# Fitting a minibinder around a pair of tyrosines

A tyrosine stands out from a helix of our target, a DNA-binding helix-turn-helix protein from Eubacterium, offering both a ring to pack against and a hydroxyl for hydrogen bonding. A second lies nearby. All structures and effects on binding here are computational judgments, not measurements.

Target: MNKEPETFNSLEQIKKICKEQGISVYKLSKESGIPYSSLNNMFNRNTDPSLSTLTKICYGLNISLSDFFSPAPSNVLLLNDEDREFMQLYNLLPKTKKQRLRAYLDGLVDDERSR

Starting minibinder: PSREKLLELLERVKRIIEEAFEQGKIDEMLFNDMMEDAEELEEKVRRRPRISRKLRNEMLKFFKAVMQVLESYGADDLYEEAKEVLEEFLQ

Backbone model:
Amino acid sequence: MNKEPETFNSLEQIKKICKEQGISVYKLSKESGIPYSSLNNMFNRNTDPSLSTLTKICYGLNISLSDFFSPAPSNVLLLNDEDREFMQLYNLLPKTKKQRLRAYLDGLVDDERSR
Amino acid sequence: PSREKLLELLERVKRIIEEAFEQGKIDEMLFNDMMEDAEELEEKVRRRPRISRKLRNEMLKFFKAVMQVLESYGADDLYEEAKEVLEEFLQ
Repeated sequence: MNKEPETFNSLEQIKKICKEQGISVYKLSKESGIPYSSLNNMFNRNTDPSLSTLTKICYGLNISLSDFFSPAPSNVLLLNDEDREFMQLYNLLPKTKKQRLRAYLDGLVDDERSR
Repeated sequence: PSREKLLELLERVKRIIEEAFEQGKIDEMLFNDMMEDAEELEEKVRRRPRISRKLRNEMLKFFKAVMQVLESYGADDLYEEAKEVLEEFLQ
């Protein structure tokens, strides 16, 4: 048996998600409720977070714990600011206008597929 | 506190953040993030007919986060100024 099993690198995954979302240590601290110095020290000293800390980090990143551990890259594709703004506008639409927008988008997608 | 007081507190924090940046205590990325938060809160305070509990909690988180950043970088005078803002907010 090898000395240690391969371990999931939680800190590297956190850094990757933060970079993809454009979220600073400051914003993560604010959204997670973890003190800024604690997060800053974790990143600077490469300290693995406890499960309790990881749960708070995932909350601050707006992802589930299961998404965090998923091997699929799609679980780390959170909406950037532009896409988040689009979803906010979409959610304000009444149902009938949502349906019209969806039909329009379907047509645009079909045009791209025909090329 | 009243809408006008909340806007005054946000303006004071924005000046504190600007001073921290001018002193080199925080870098440009951190400065921009904190200023974006302040401006978003100002917009919400100006636009909403009532200052909800949710908005007050967002402001509380923001004021605390600013204090923690200032403390982390040893900006003691600015930390005390931000602490006064938080104390007035909680009144």

The first tyrosine, target Y26, meets L30, D33, M34 and D37 from the binder's helix 2 and A65 from helix 3. The second, target Y36, meets binder Q68, V69, S72 and Y73, all on helix 3. Every substitution is in the binder, and each mutant is compared with the reference, the best design so far.

## A65S, Q68R and S72A

This mutant scores far below the starting design. In the reference, A65 packs against target Y26 and K30, Q68 hydrogen-bonds to the target's Y36 backbone, and S72 touches that ring. The mutant cannot be placed reliably, so what replaces those contacts is unknown.

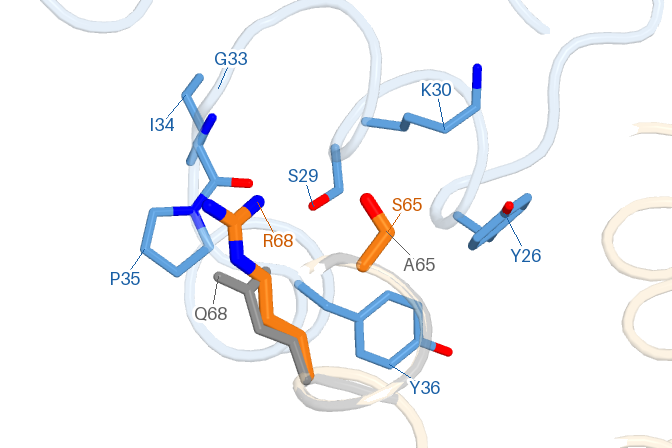
Q68R and A65S overlaid on the earlier pose near target Y26, K30 and Y36, with old side chains gray, new ones orange and target residues blue. Throughout, dashed lines are the polar contacts of just the one model drawn; a bond that most other predictions lack is treated as absent in the text.

## D33Y

D33Y is predicted to be deleterious. The aspartate hydrogen-bonds to target S24 and lies against Y26. A bulky ring may be unable to make that short polar link, though the mutant's position is too uncertain to tell.

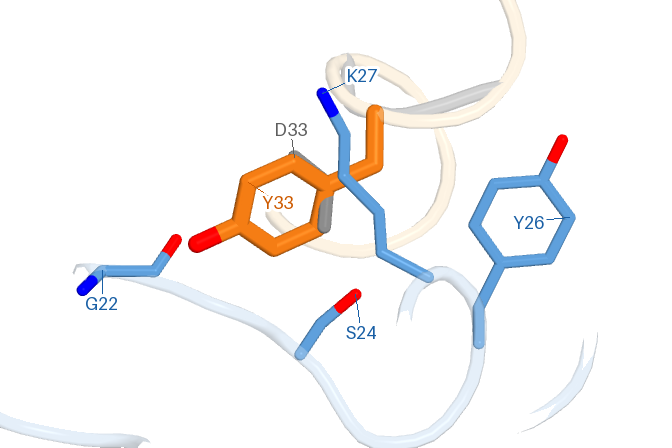
D33Y overlaid on the earlier pose beside target S24, Y26 and K27.

## M29I, F62Y and A65F

Computed binding goes down. M29 only grazes target S24, and F62 brushes Y26 and K30, whereas A65 packs against both. Phenylalanine might crowd that spot, but no dependable binding mode emerges to check.

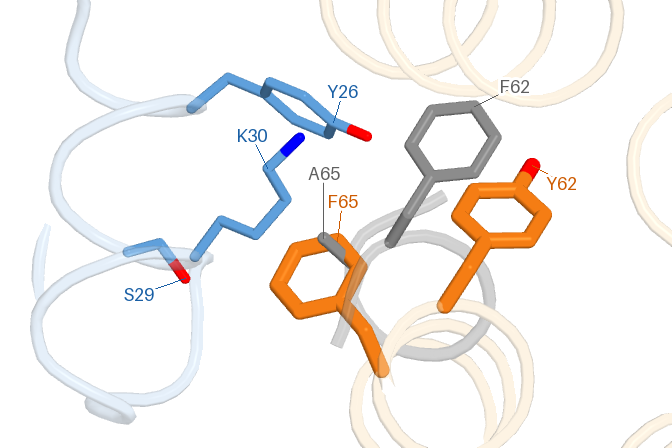
A65F and F62Y near target Y26, S29 and K30.

## M29I, A65Y and Q68I

These substitutions are predicted to destabilize the complex severely. Another ring replaces A65 beside target Y26, and isoleucine lacks the amide with which Q68 bonds to the target backbone. Either could matter, and the docking is unresolved.

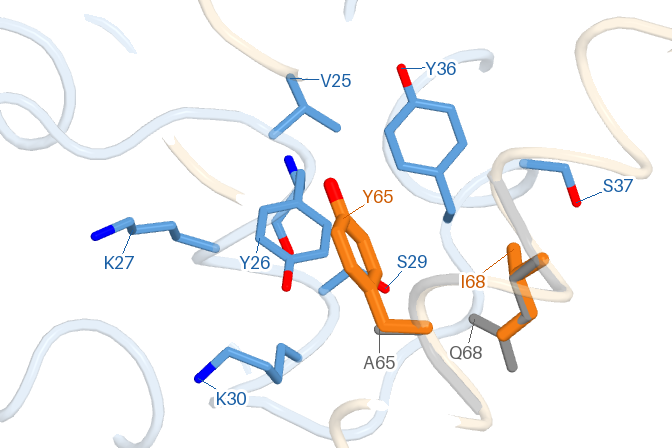
A65Y and Q68I overlaid on the earlier pose near target Y26, K30 and Y36.

## M34N, K61E and F62L

The mutant scores well below the reference and has no trustworthy placement. K61 and F62 sit at the fringe, near target K30, while M34 packs directly on Y26. Losing that nonpolar cover is a plausible cause, though not an isolated one.

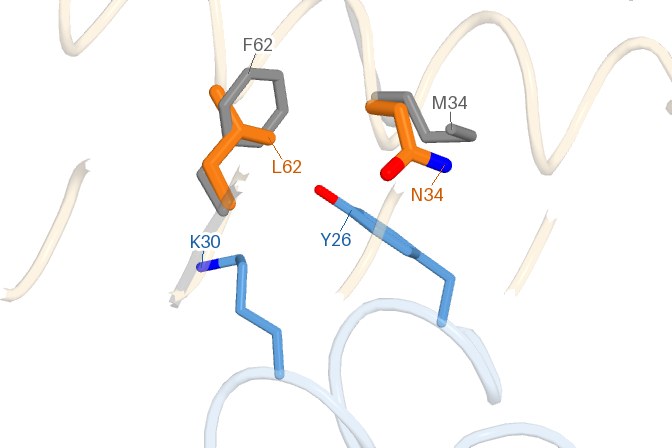
M34N and F62L overlaid on the earlier pose by target Y26 and K30.

## M29Q, E36D and F62R

This set is predicted to be neutral, and the reference stays. Binder positions 29 and 36 lose their faint contacts, and R62 packs against target K30 despite their like charges. Binder K61 gains a salt bridge to target E31, and L30 reaches Y36. These gains may offset the loss of D33's hydrogen bond to target S24 and of D37's polar links to Y26 and K27.

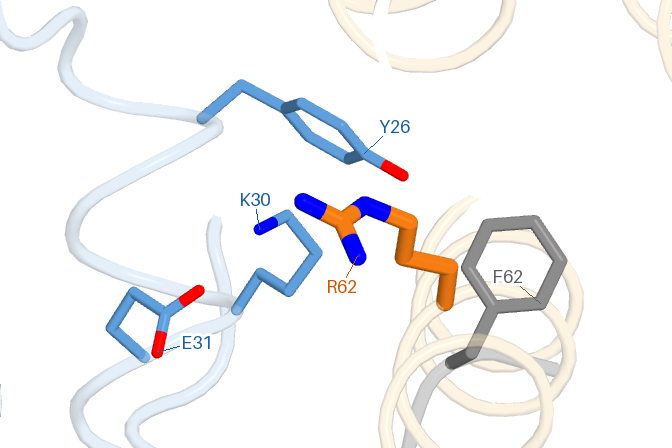
F62R beside target Y26, K30 and E31.

## A65L, V69L and Y73W

Predicted binding falls. All three side chains grow, one against target Y26 and two against Y36, and tryptophan gives up the hydroxyl of Y73, which hydrogen-bonds to Y36. With the arrangement in doubt, no single substitution can be blamed.

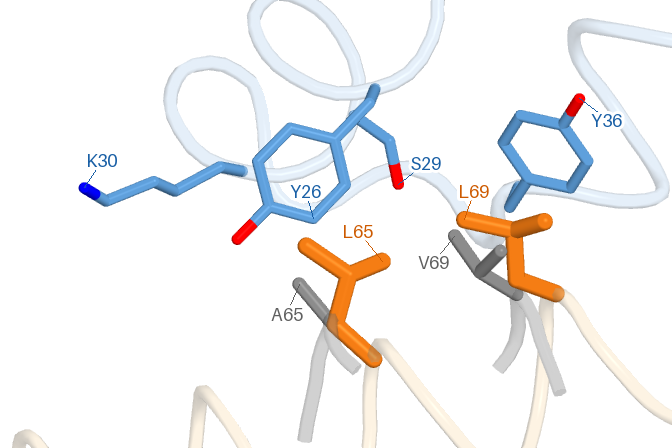
A65L and V69L near target Y26, K30 and Y36.

## M34R

On its own, M34R is predicted to be strongly deleterious. It replaces the methionine packed on target Y26 with a positive charge near K27 and K30. Repulsion and lost packing are both reasonable guesses, but the model offers no firm geometry.

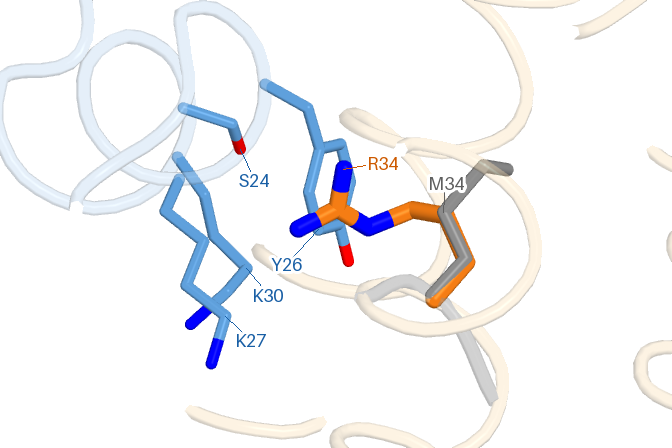
M34R overlaid on the earlier pose near target Y26, K27 and K30.

## D37N, V69L and S72V

Computed binding drops sharply, leaving no convincing complex. D37 hydrogen-bonds to target Y26 and forms salt bridges with K27 and K30. Asparagine keeps the shape but removes the charge. That may be costly, although the bulkier residues against target Y36 could also contribute.

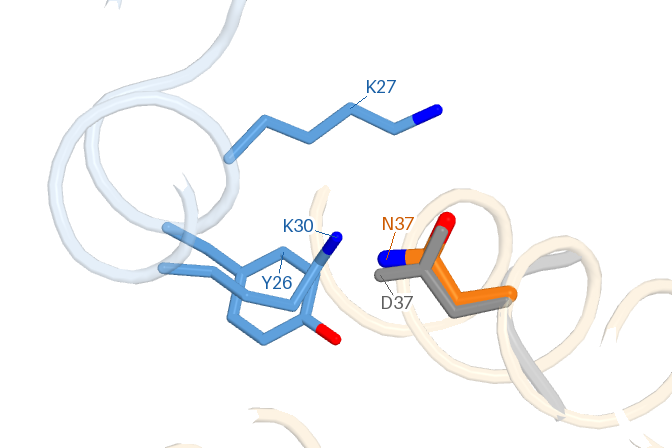
D37N overlaid on the earlier pose by target Y26, K27 and K30.

## M34R, Q68M and S72N

This combination scores far below the reference, again without a settled position. Methionine cannot reproduce Q68's hydrogen bond to the target backbone, and asparagine enlarges the residue against target Y36. Since M34R alone is very damaging, we learn little about either.

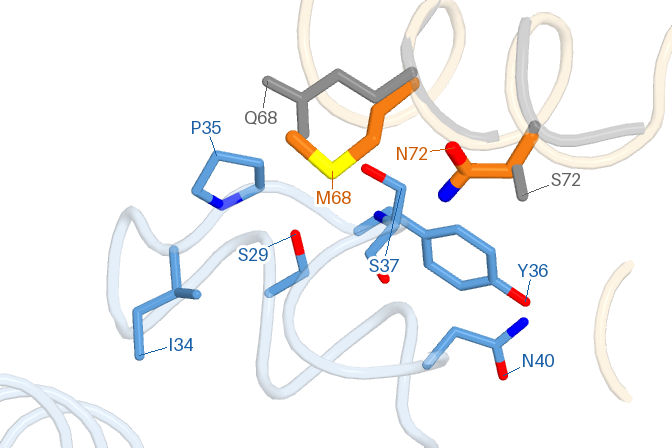
Q68M and S72N overlaid on the earlier pose near target P35, Y36 and S37.

## E58K, Q68D and Y73H

Computed binding rises sharply, and this mutant becomes the reference. Q68 packed on target P35 and bonded to the Y36 backbone. The shorter D68 hydrogen-bonds to the backbone of both Y36 and S37, and to the S37 side chain. These residues lie at the start of a helix, where free backbone NH groups suit a carboxylate.

H73 keeps the tyrosine's packing and hydrogen bond with target Y36, while position 58 has no lasting contact before or after. Binder L30 gains contact with Y36 as A65 eases off Y26. D68 is the likeliest source of the gain, but it is not tested alone.

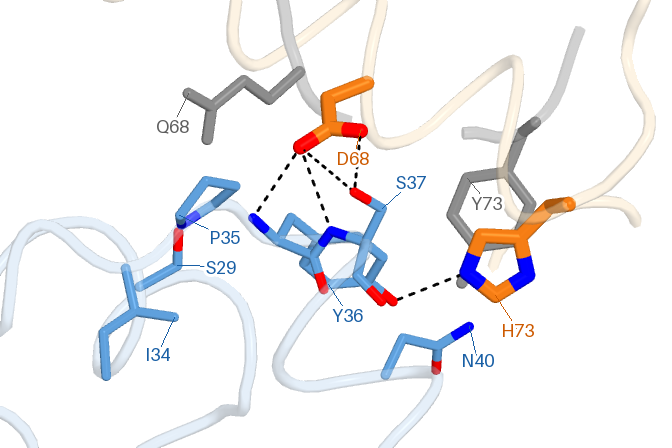
Q68D and Y73H beside target P35, Y36 and S37.

## G24R, A65L and S72T

These are predicted to be beneficial, and all three carry forward. L65 packs on target Y26, which the alanine now only skimmed, and T72 extends the serine's contact from Y36 to N40. Binder V69 also reaches Y26, though D68 loses its packing on S37. Binder position 24, in a loop, stays clear of the target. Fuller packing may explain the gain, and A65L's earlier showing suggests that context matters.

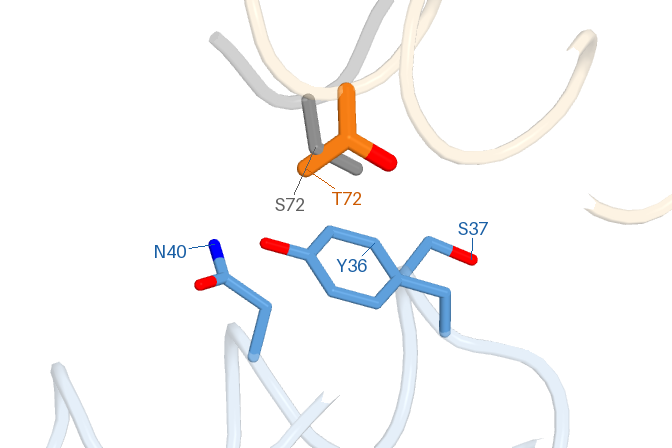
S72T beside target Y36, S37 and N40.

## L65I, D68E and T72H

The complex is predicted to be much less stable. I65 spreads from target Y26 to S29 and K30, and H72 trades N40 for a hydrogen bond to S37. However, E68 keeps only the bond to the Y36 backbone, and binder L30 leaves Y36. The charge at 68 is unchanged, so the longer side chain may simply fit the helix start less well.

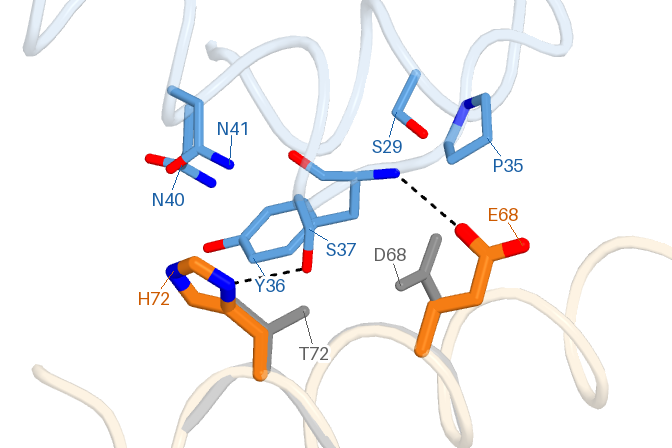
T72H and D68E near target Y36, S37 and N40, with the old binder overlaid on the new pose.

## M34Q, F62Y and L65A

This mutant scores far below the reference. Q34 still packs on target Y26, and position 62 remains marginal, but A65 largely gives up the leucine's contact with that ring. A thinner, more polar cover over Y26 is a possible explanation.

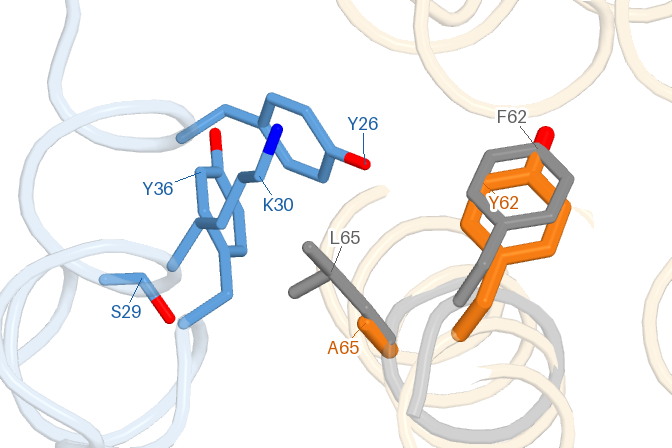
L65A and F62Y near target Y26 and K30.

## D33M, F62N and L65K

Computed binding falls steeply, and the binder's location becomes uncertain. Methionine removes D33's hydrogen bond to target S24, and lysine puts a charge where L65 covered Y26, near target K30. Asparagine replaces a ring that had little contact with the target.

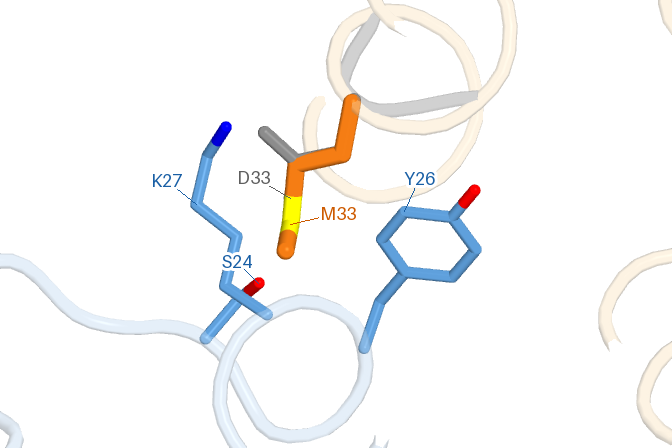
D33M overlaid on the earlier pose by target S24, Y26 and K27.

## L30D

L30D is predicted to stabilize the complex and joins the reference. The leucine packed against both target tyrosines. Aspartate keeps those contacts and adds hydrogen bonds to the Y36 side chain and the backbone of V25 and Y26. This is another helix start, so the carboxylate probably satisfies NH groups that leucine could not. Binder M29 settles against target G22 and I23, and the gain survives D68 losing its bonds to S37 and V69 leaving Y26.

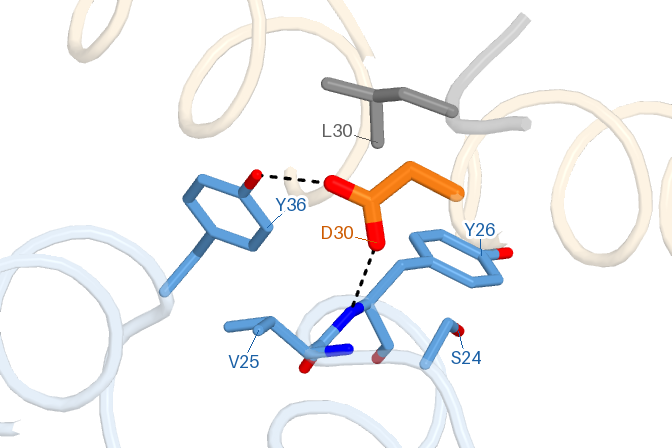
L30D beside target V25, Y26 and Y36.

## D30Q, D33S and L65E

Together these are predicted to be highly deleterious. Binder Q30 keeps its hydrogen bond to target Y36 but loses the backbone bonds and the packing on Y26. S33 still bonds to target S24 but no longer reaches K27, and E65 hardly meets Y26 or K30. The hold around Y26 seems to loosen from several sides.

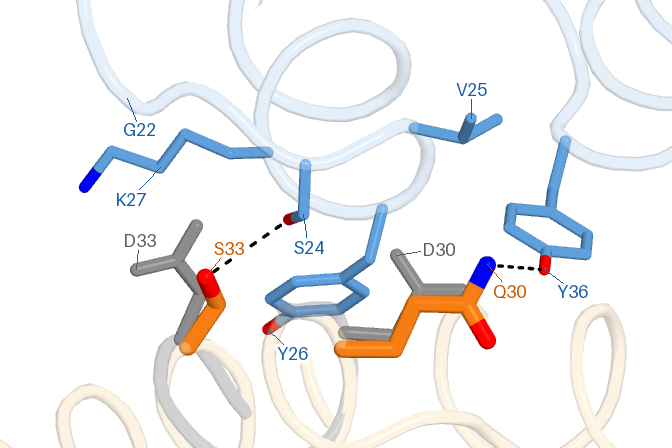
D30Q and D33S near target S24, V25, Y26 and Y36.

## What this target wants from a binder

The best design carries G24R, L30D, E58K, A65L, Q68D, S72T and Y73H. It scores far above the start, with a confidently predicted interface.

Final sequence: PSREKLLELLERVKRIIEEAFEQRKIDEMDFNDMMEDAEELEEKVRRRPRISRKLRNKMLKFFKLVMDVLETHGADDLYEEAKEVLEEFLQ

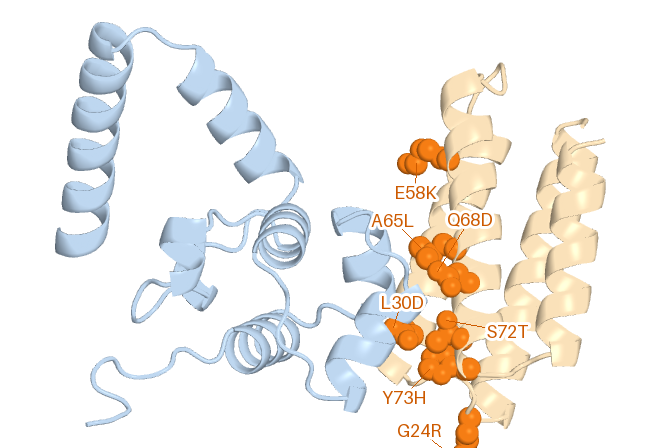
The final complex, with the target pale blue, the binder pale orange and side chains that differ from the start as orange spheres.

The predictions favor short carboxylates at the target's helix starts: binder D30 against the backbone of V25 and Y26, and binder D68 against that of Y36. Only D30 has its benefit isolated. Mutants with a longer side chain in place of either aspartate fare much worse, though they carry other changes too.

Around target Y26, the predictions favor nonpolar cover from binder M34 and L65, with D33 bonding to target S24 and D37 pairing with target K30. Around target Y36, they favor compact V69 and T72 and a hydrogen-bonding ring such as H73.

The clearest things to avoid are arginine at binder position 34 and tyrosine at 33, each predicted to be deleterious alone. Aromatic or charged residues at 65 and loss of the charge at 37 also look unfavorable, but that evidence comes only from combined substitutions.